Engineering a nanobody against ribosomal protein uL10

The target, bacterial large ribosomal subunit protein uL10: MRREQKVKEIDALTKRMEAAKAMIFTDYRGMKVSELNELRSKLRKEKSSLKVVKNRLMKLVLKAHGLENLSTYFTGPTALISSESDPVSPAKIVMAFAKDHANLILKGGYLDGSALTANDIDKLSKMPSREELLARALASMSAPATNMAGVLAAIPRKLVYALNAIKESKQQ

The starting nanobody: QVQLQESGGGLVQPGGSLRLSCAASGSDFEYYFLGWYRQPPGKQREWVATISMMGRPIYADSVKGRFAISRDNAKNTVYLQMNDLKPEDTAVYYCNALYDDDESWGQGTQVTVSS

The site was a mostly helical surface of the target. A hydrophobic patch formed by I10, L60 and A64 lay between a basic flank (R3, K6, R56 and K63) and a polar flank (D11, K15 and E18). The nanobody covered the patch with F33 and L98, met the basic flank with acidic residues from CDR1 and CDR3, and laid CDR2 along the polar flank.

All structures and outcomes here came from computational prediction, and binding was never measured. Residues are numbered sequentially along each chain, not by an antibody scheme. Edits always refer to the binder, and each mutant was made from the running best and compared with it.

1. Y99D was predicted to be strongly beneficial and became the running best. The CDR3 tyrosine had only grazed target R3, K6, I10 and L60, and the aspartate merely brushed L60. Next door, binder D100 gained packing against target K6 and a backbone hydrogen bond to target R56, while framework Y37 lost its bond to the backbone of target K63. A small acid probably suited this basic flank better than a bulky, poorly engaged ring.

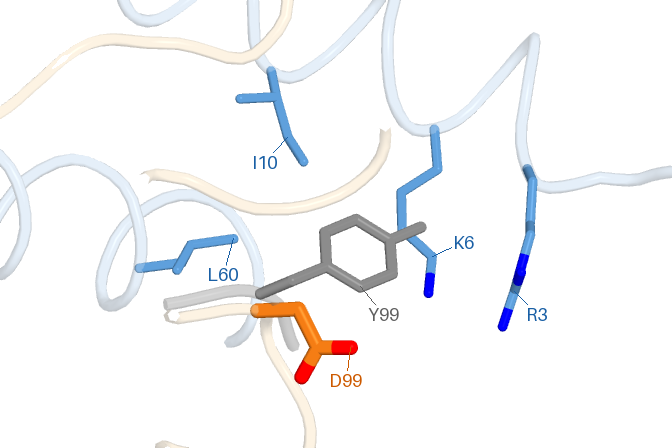
Y99D is shown with the old side chain in gray, the new one in orange, and target R3, K6, I10 and L60 in blue. Only one of the repeated predictions is pictured each time, with dashes for its possible hydrogen bonds; the text counts only contacts that most of the models share.

2. Y31M+E103Q scored level with the running best and was set aside. In CDR1, methionine lay against target R3 and V7 as tyrosine had. In CDR3, glutamine gave up the salt bridge to target K63, and binder D100 lost its newly gained contacts. Unless the edits offset each other, neither the ring nor that bridge was essential.

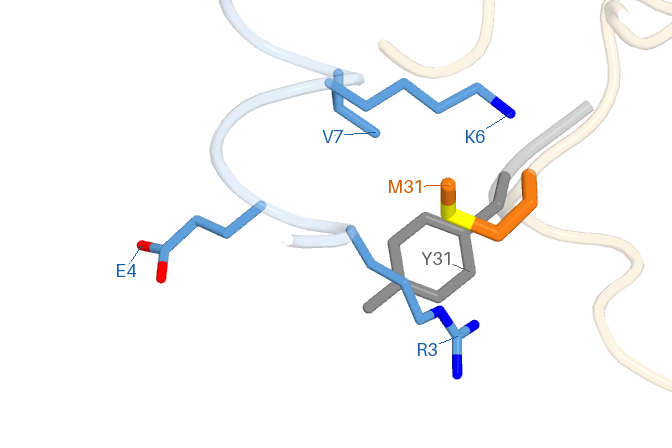
Y31M is shown beside target R3, E4, K6 and V7.

3. S52T+R56T was superior by the score, and both CDR2 edits were carried forward. Serine 52 had made no lasting contact, whereas threonine hydrogen-bonded to target D11 and packed against T14. At binder position 56, threonine gave up a salt bridge to target E18, bonded to D11 and stayed against K15. Short hydroxyl side chains seemed to suit D11, and removing a positive charge beside K15 may have helped, but the two edits' shares could not be separated.

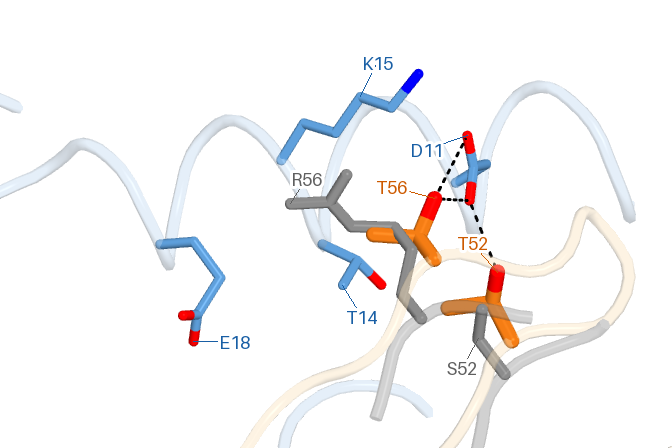
S52T and R56T are shown with target D11, T14, K15 and E18.

4. Y31F+T52N was predicted to be neutral and was not kept. Phenylalanine preserved the contacts with target R3 and V7, suggesting that the tyrosine hydroxyl added little. Asparagine hydrogen-bonded to target D11 and T14, so another compact polar residue could apparently serve at position 52.

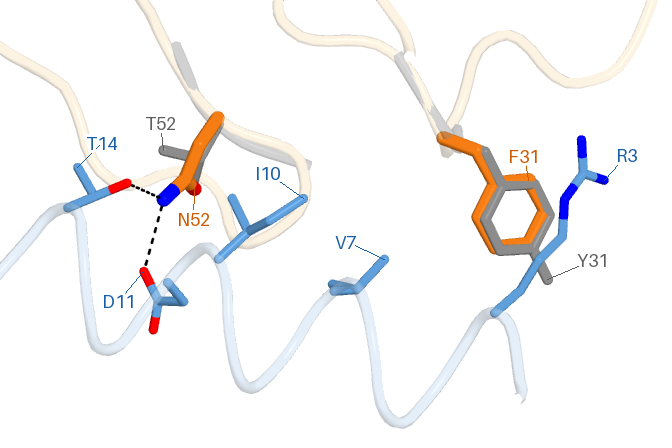
Y31F and T52N are shown among target R3, V7, I10, D11 and T14.

5. D28V+M54W scored far below the running best. Valine lost the CDR1 salt bridge to target R3. In CDR2, tryptophan still touched target V7 and D11 but exchanged K8 for I10. Binder T52 lost its bond to target D11, and binder F33 slipped off target V61. The large indole may have displaced its neighbors, although the pair did not isolate that effect.

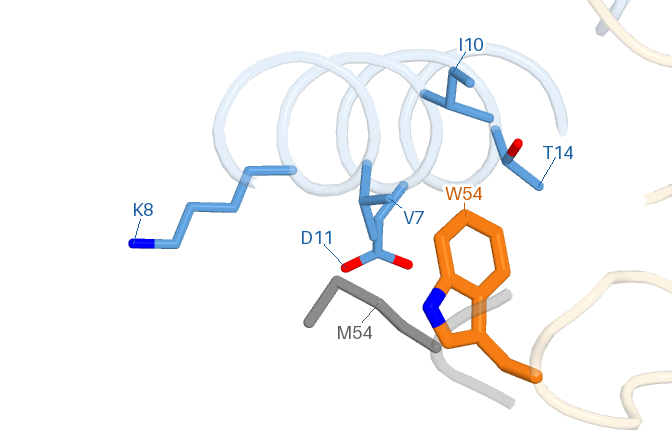
M54W is shown against target V7, K8, I10, D11 and T14.

6. I58M+E103D was expected to enhance affinity and became the running best. In CDR2, methionine kept the isoleucine's contacts with target E18 and H65 and also reached M17. The shorter acid at 103 preserved the salt bridge to target K63. Binder F33 and T50 both gained contact with target H65, although framework W47 lost a bond to the backbone of target A64. A flexible, unbranched chain plausibly fitted better at 58, but either edit could have contributed.

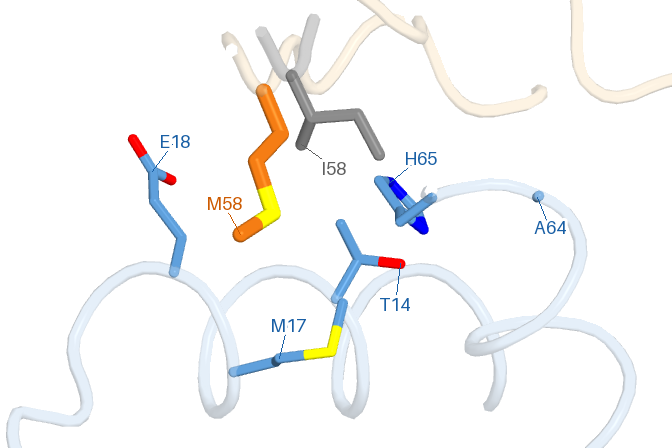
I58M is shown with target T14, M17, E18, A64 and H65.

7. D28Q left the score essentially unchanged and was not adopted. Glutamine replaced the salt bridge to target R3 with a hydrogen bond, so a negative charge appeared unnecessary here.

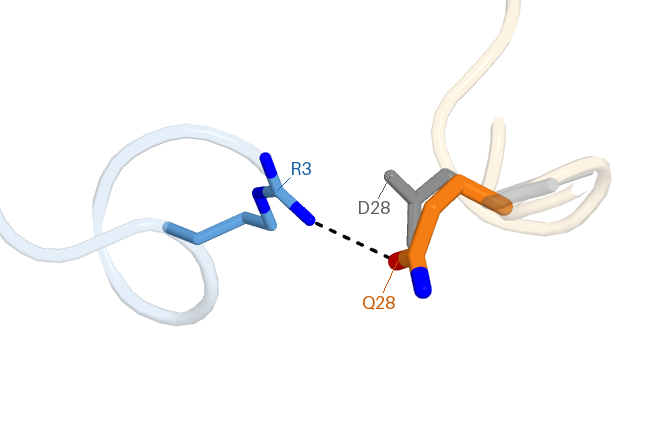
D28Q is shown next to target R3.

8. F33M+L98E was predicted to be strongly deleterious. In CDR1, F33 had spanned target I10, L60, V61, A64 and H65, of which methionine retained only L60 and A64. In CDR3, glutamate gained a salt bridge to target K63 but lost the leucine's contact with A64. The new ion pair probably could not repay thinner coverage of the hydrophobic patch and a charge placed against it.

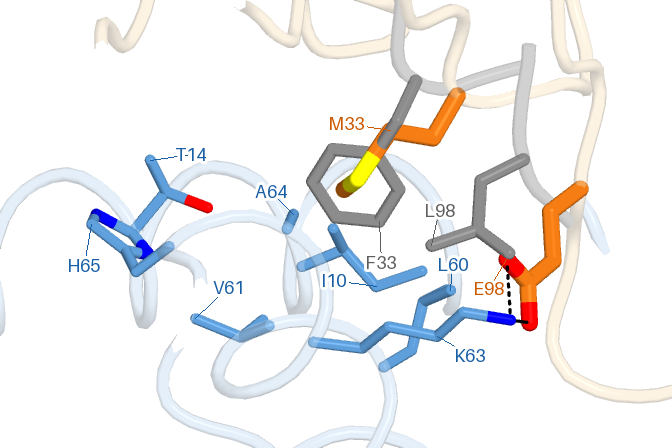
F33M and L98E are shown with target I10, L60, V61, K63, A64 and H65.

9. Y31S scored about the same as the running best, which was retained. Serine left target V7 and only skimmed R3, and binder D28 also stopped packing against that arginine. The tyrosine's contacts therefore seemed to contribute little.

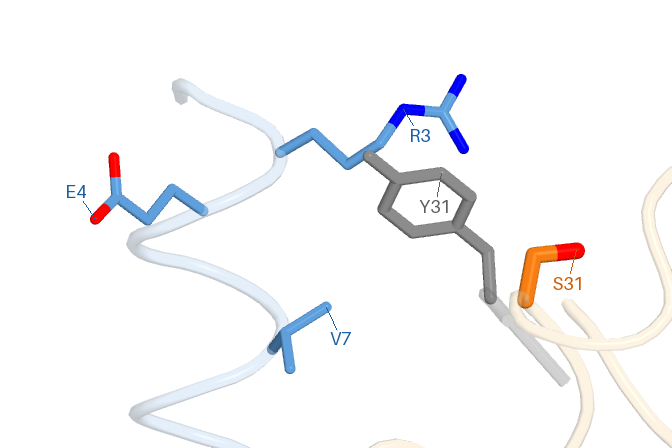
Y31S is shown near target R3, E4 and V7.

10. D28P was predicted to be neutral and was not kept. Proline made no persistent contact with the target, so the salt bridge to target R3 appeared dispensable. In hindsight, this pointed to M54W as the likelier cause of the drop in mutant 5.

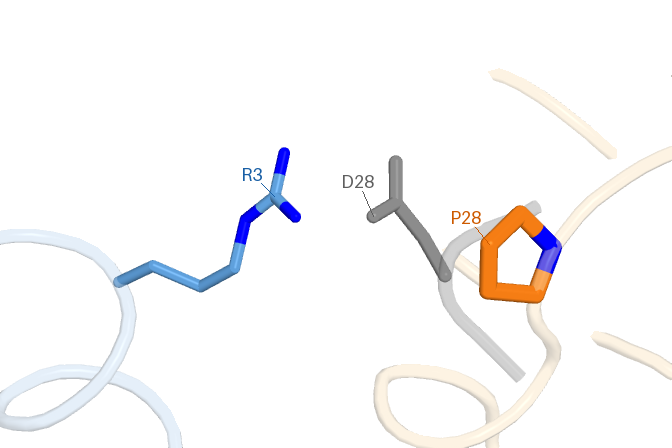
D28P is shown beside target R3.

11. Y31W+M53P+M54L scored above the running best and replaced it. Tryptophan kept target R3 and V7 and extended to E4. In CDR2, proline lay against target V7 and I10, and leucine against V7, K8 and D11, just as the methionines had. The broader ring may have added useful surface, or proline may have stiffened the loop, but the contacts did not settle the matter.

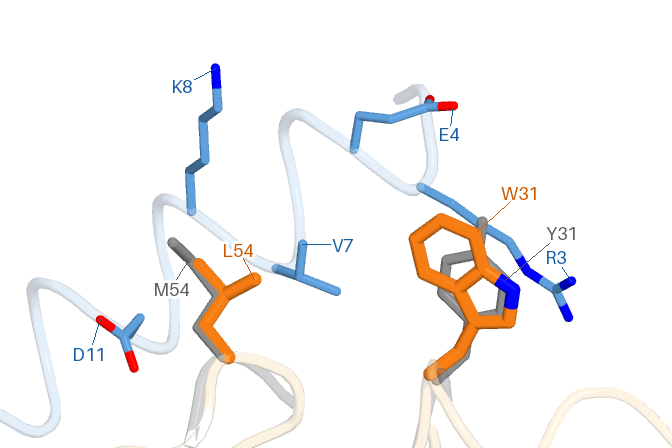
Y31W and M54L are shown along target R3, E4, V7, K8 and D11.

12. T56Q was expected to reduce affinity and was discarded. Glutamine rested against target T14 and K15 but lost the hydrogen bond to D11, and binder P53 drew away from target I10. The longer side chain probably could not place its donor where the threonine hydroxyl had been.

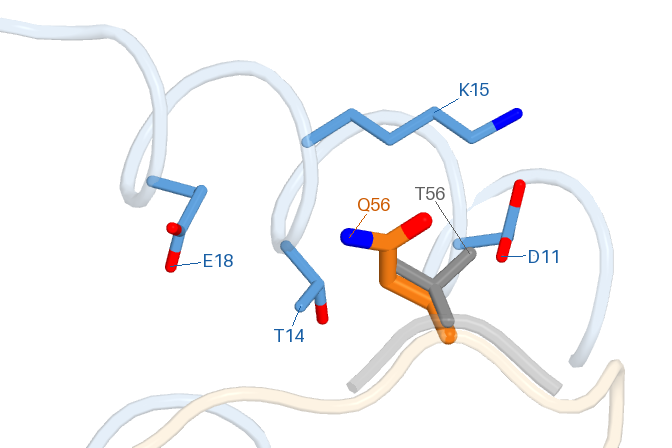
T56Q is shown with target D11, T14, K15 and E18.

13. T50I was inferior by the score. Isoleucine still packed against target A64 and H65, but it had no hydroxyl to continue the bond from CDR2 to the A64 backbone. Binder F33 also lost target H65, and binder W47 lost target G66. This position seemed to need a small hydrogen-bonding group more than extra hydrophobic bulk.

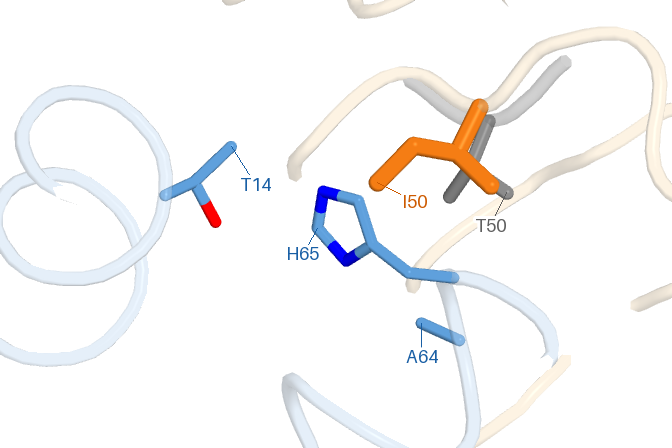
T50I is shown beside target T14, A64 and H65.

14. T52K+D99Y scored far below the running best. No reliable bound arrangement was predicted, so the new contacts could not be read. The edits removed a threonine that bonded to target D11 and an aspartate that by now formed a salt bridge with target K6. Restoring tyrosine undid the favorable edit of mutant 1, and lysine may have been too long for position 52 despite the nearby acid.

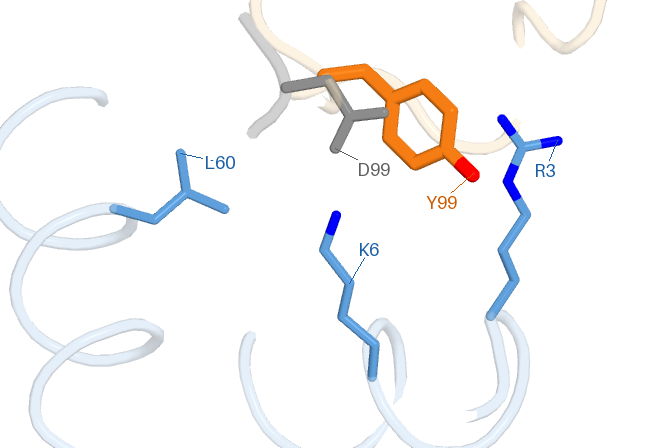
D99Y is shown near target R3, K6 and L60, with the mutant laid onto the earlier design's pose.

15. D100E was predicted to leave affinity unchanged and was not adopted. Glutamate kept the CDR3 salt bridges to target K6 and R56 and added packing against that arginine. These flexible basic partners apparently accommodated an acid of either length.

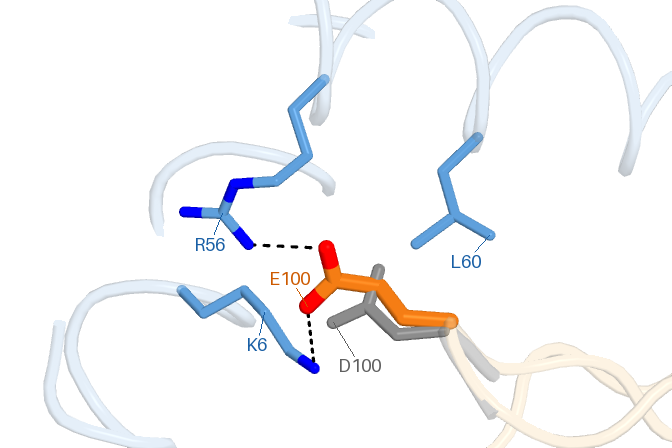
D100E is shown with target K6, R56 and L60.

16. W31H+M58Y+D100N was expected to reduce affinity sharply. Histidine kept only target R3, tyrosine exchanged target M17 for T14, and asparagine made hydrogen bonds to target K6 and R56 in place of salt bridges. Binder T52 also lost its hold on target D11 and T14. Given the earlier tolerance at 31, the bulky ring at 58 and the lost charge at 100 were the likelier causes, though neither was tested alone.

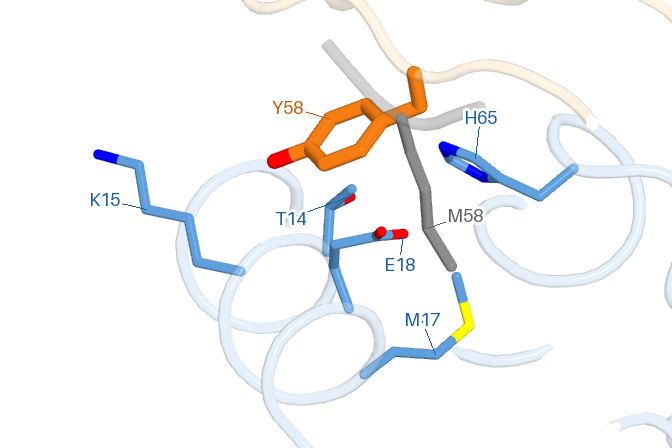
M58Y is shown against target T14, K15, M17, E18 and H65.

17. L54M scored on a par with the running best, which stayed in place. Methionine touched target V7, K8 and D11, as leucine had. This reversal suggested that the gain in mutant 11 came mainly from Y31W, M53P or both.

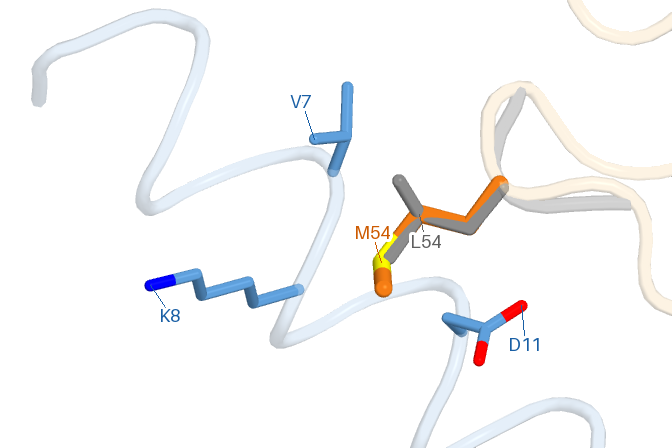
L54M is shown with target V7, K8 and D11.

18. W31Y+T56R+M58I was predicted to be deleterious and was not kept. All three edits restored starting residues. Tyrosine lost target E4, and isoleucine traded target M17 for T14. Arginine formed a salt bridge with target D11 but brought its charge close to K15, where repulsion may have offset the attraction. Binder F33 and T50 also lost the contacts with target H65 gained in mutant 6.

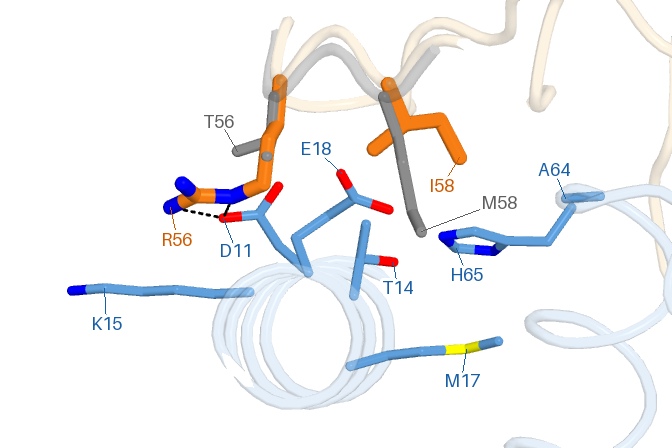
T56R and M58I are shown with target D11, T14, K15, M17, E18 and H65.

Mutant 11 was the best design overall, carrying Y31W+S52T+M53P+M54L+R56T+I58M+Y99D+E103D. It scored far above the starting nanobody, and its interface was predicted with confidence.

The final sequence: QVQLQESGGGLVQPGGSLRLSCAASGSDFEWYFLGWYRQPPGKQREWVATITPLGTPMYADSVKGRFAISRDNAKNTVYLQMNDLKPEDTAVYYCNALDDDDDSWGQGTQVTVSS

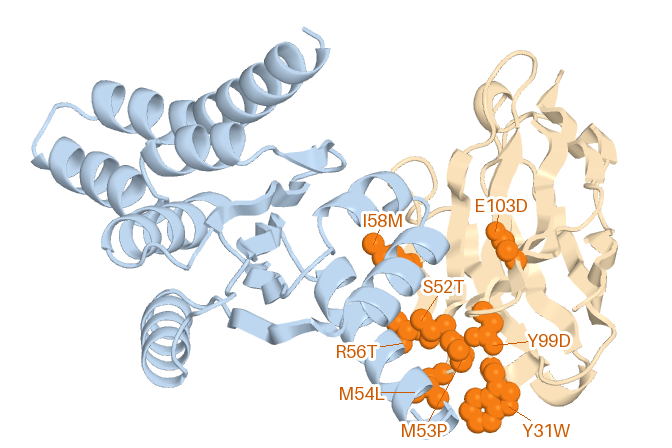
The final complex is shown with the target in pale blue, the binder in pale orange, and side chains that differ from the start as orange spheres.

The predictions favored a binder with a hydrophobic center: F33 and L98 covered the patch around target L60 and A64, while T50 bonded to the A64 backbone. Framework Y37 and W47 supported this region. Along the polar flank, they favored compact hydrogen-bond donors at binder 52 and 56 for target D11, with threonine serving at both. The best design also had proline at 53, leucine or equally methionine at 54, and methionine at 58 reaching target M17 and H65.

On the basic flank, the predictions favored aspartate at binder 99 and an acid of either length at 100, facing target K6 and R56. The salt bridges from binder 28 and 103 appeared less important, and position 31 was permissive, although tryptophan there belonged to an improved combination. Single edits argued against tyrosine at 99, isoleucine at 50 and glutamine at 56. Combined edits gave less certain warnings against large rings at 54 or 58, long basic residues at 52 or 56, loss of the charge at 100, and a smaller or charged replacement in the hydrophobic center.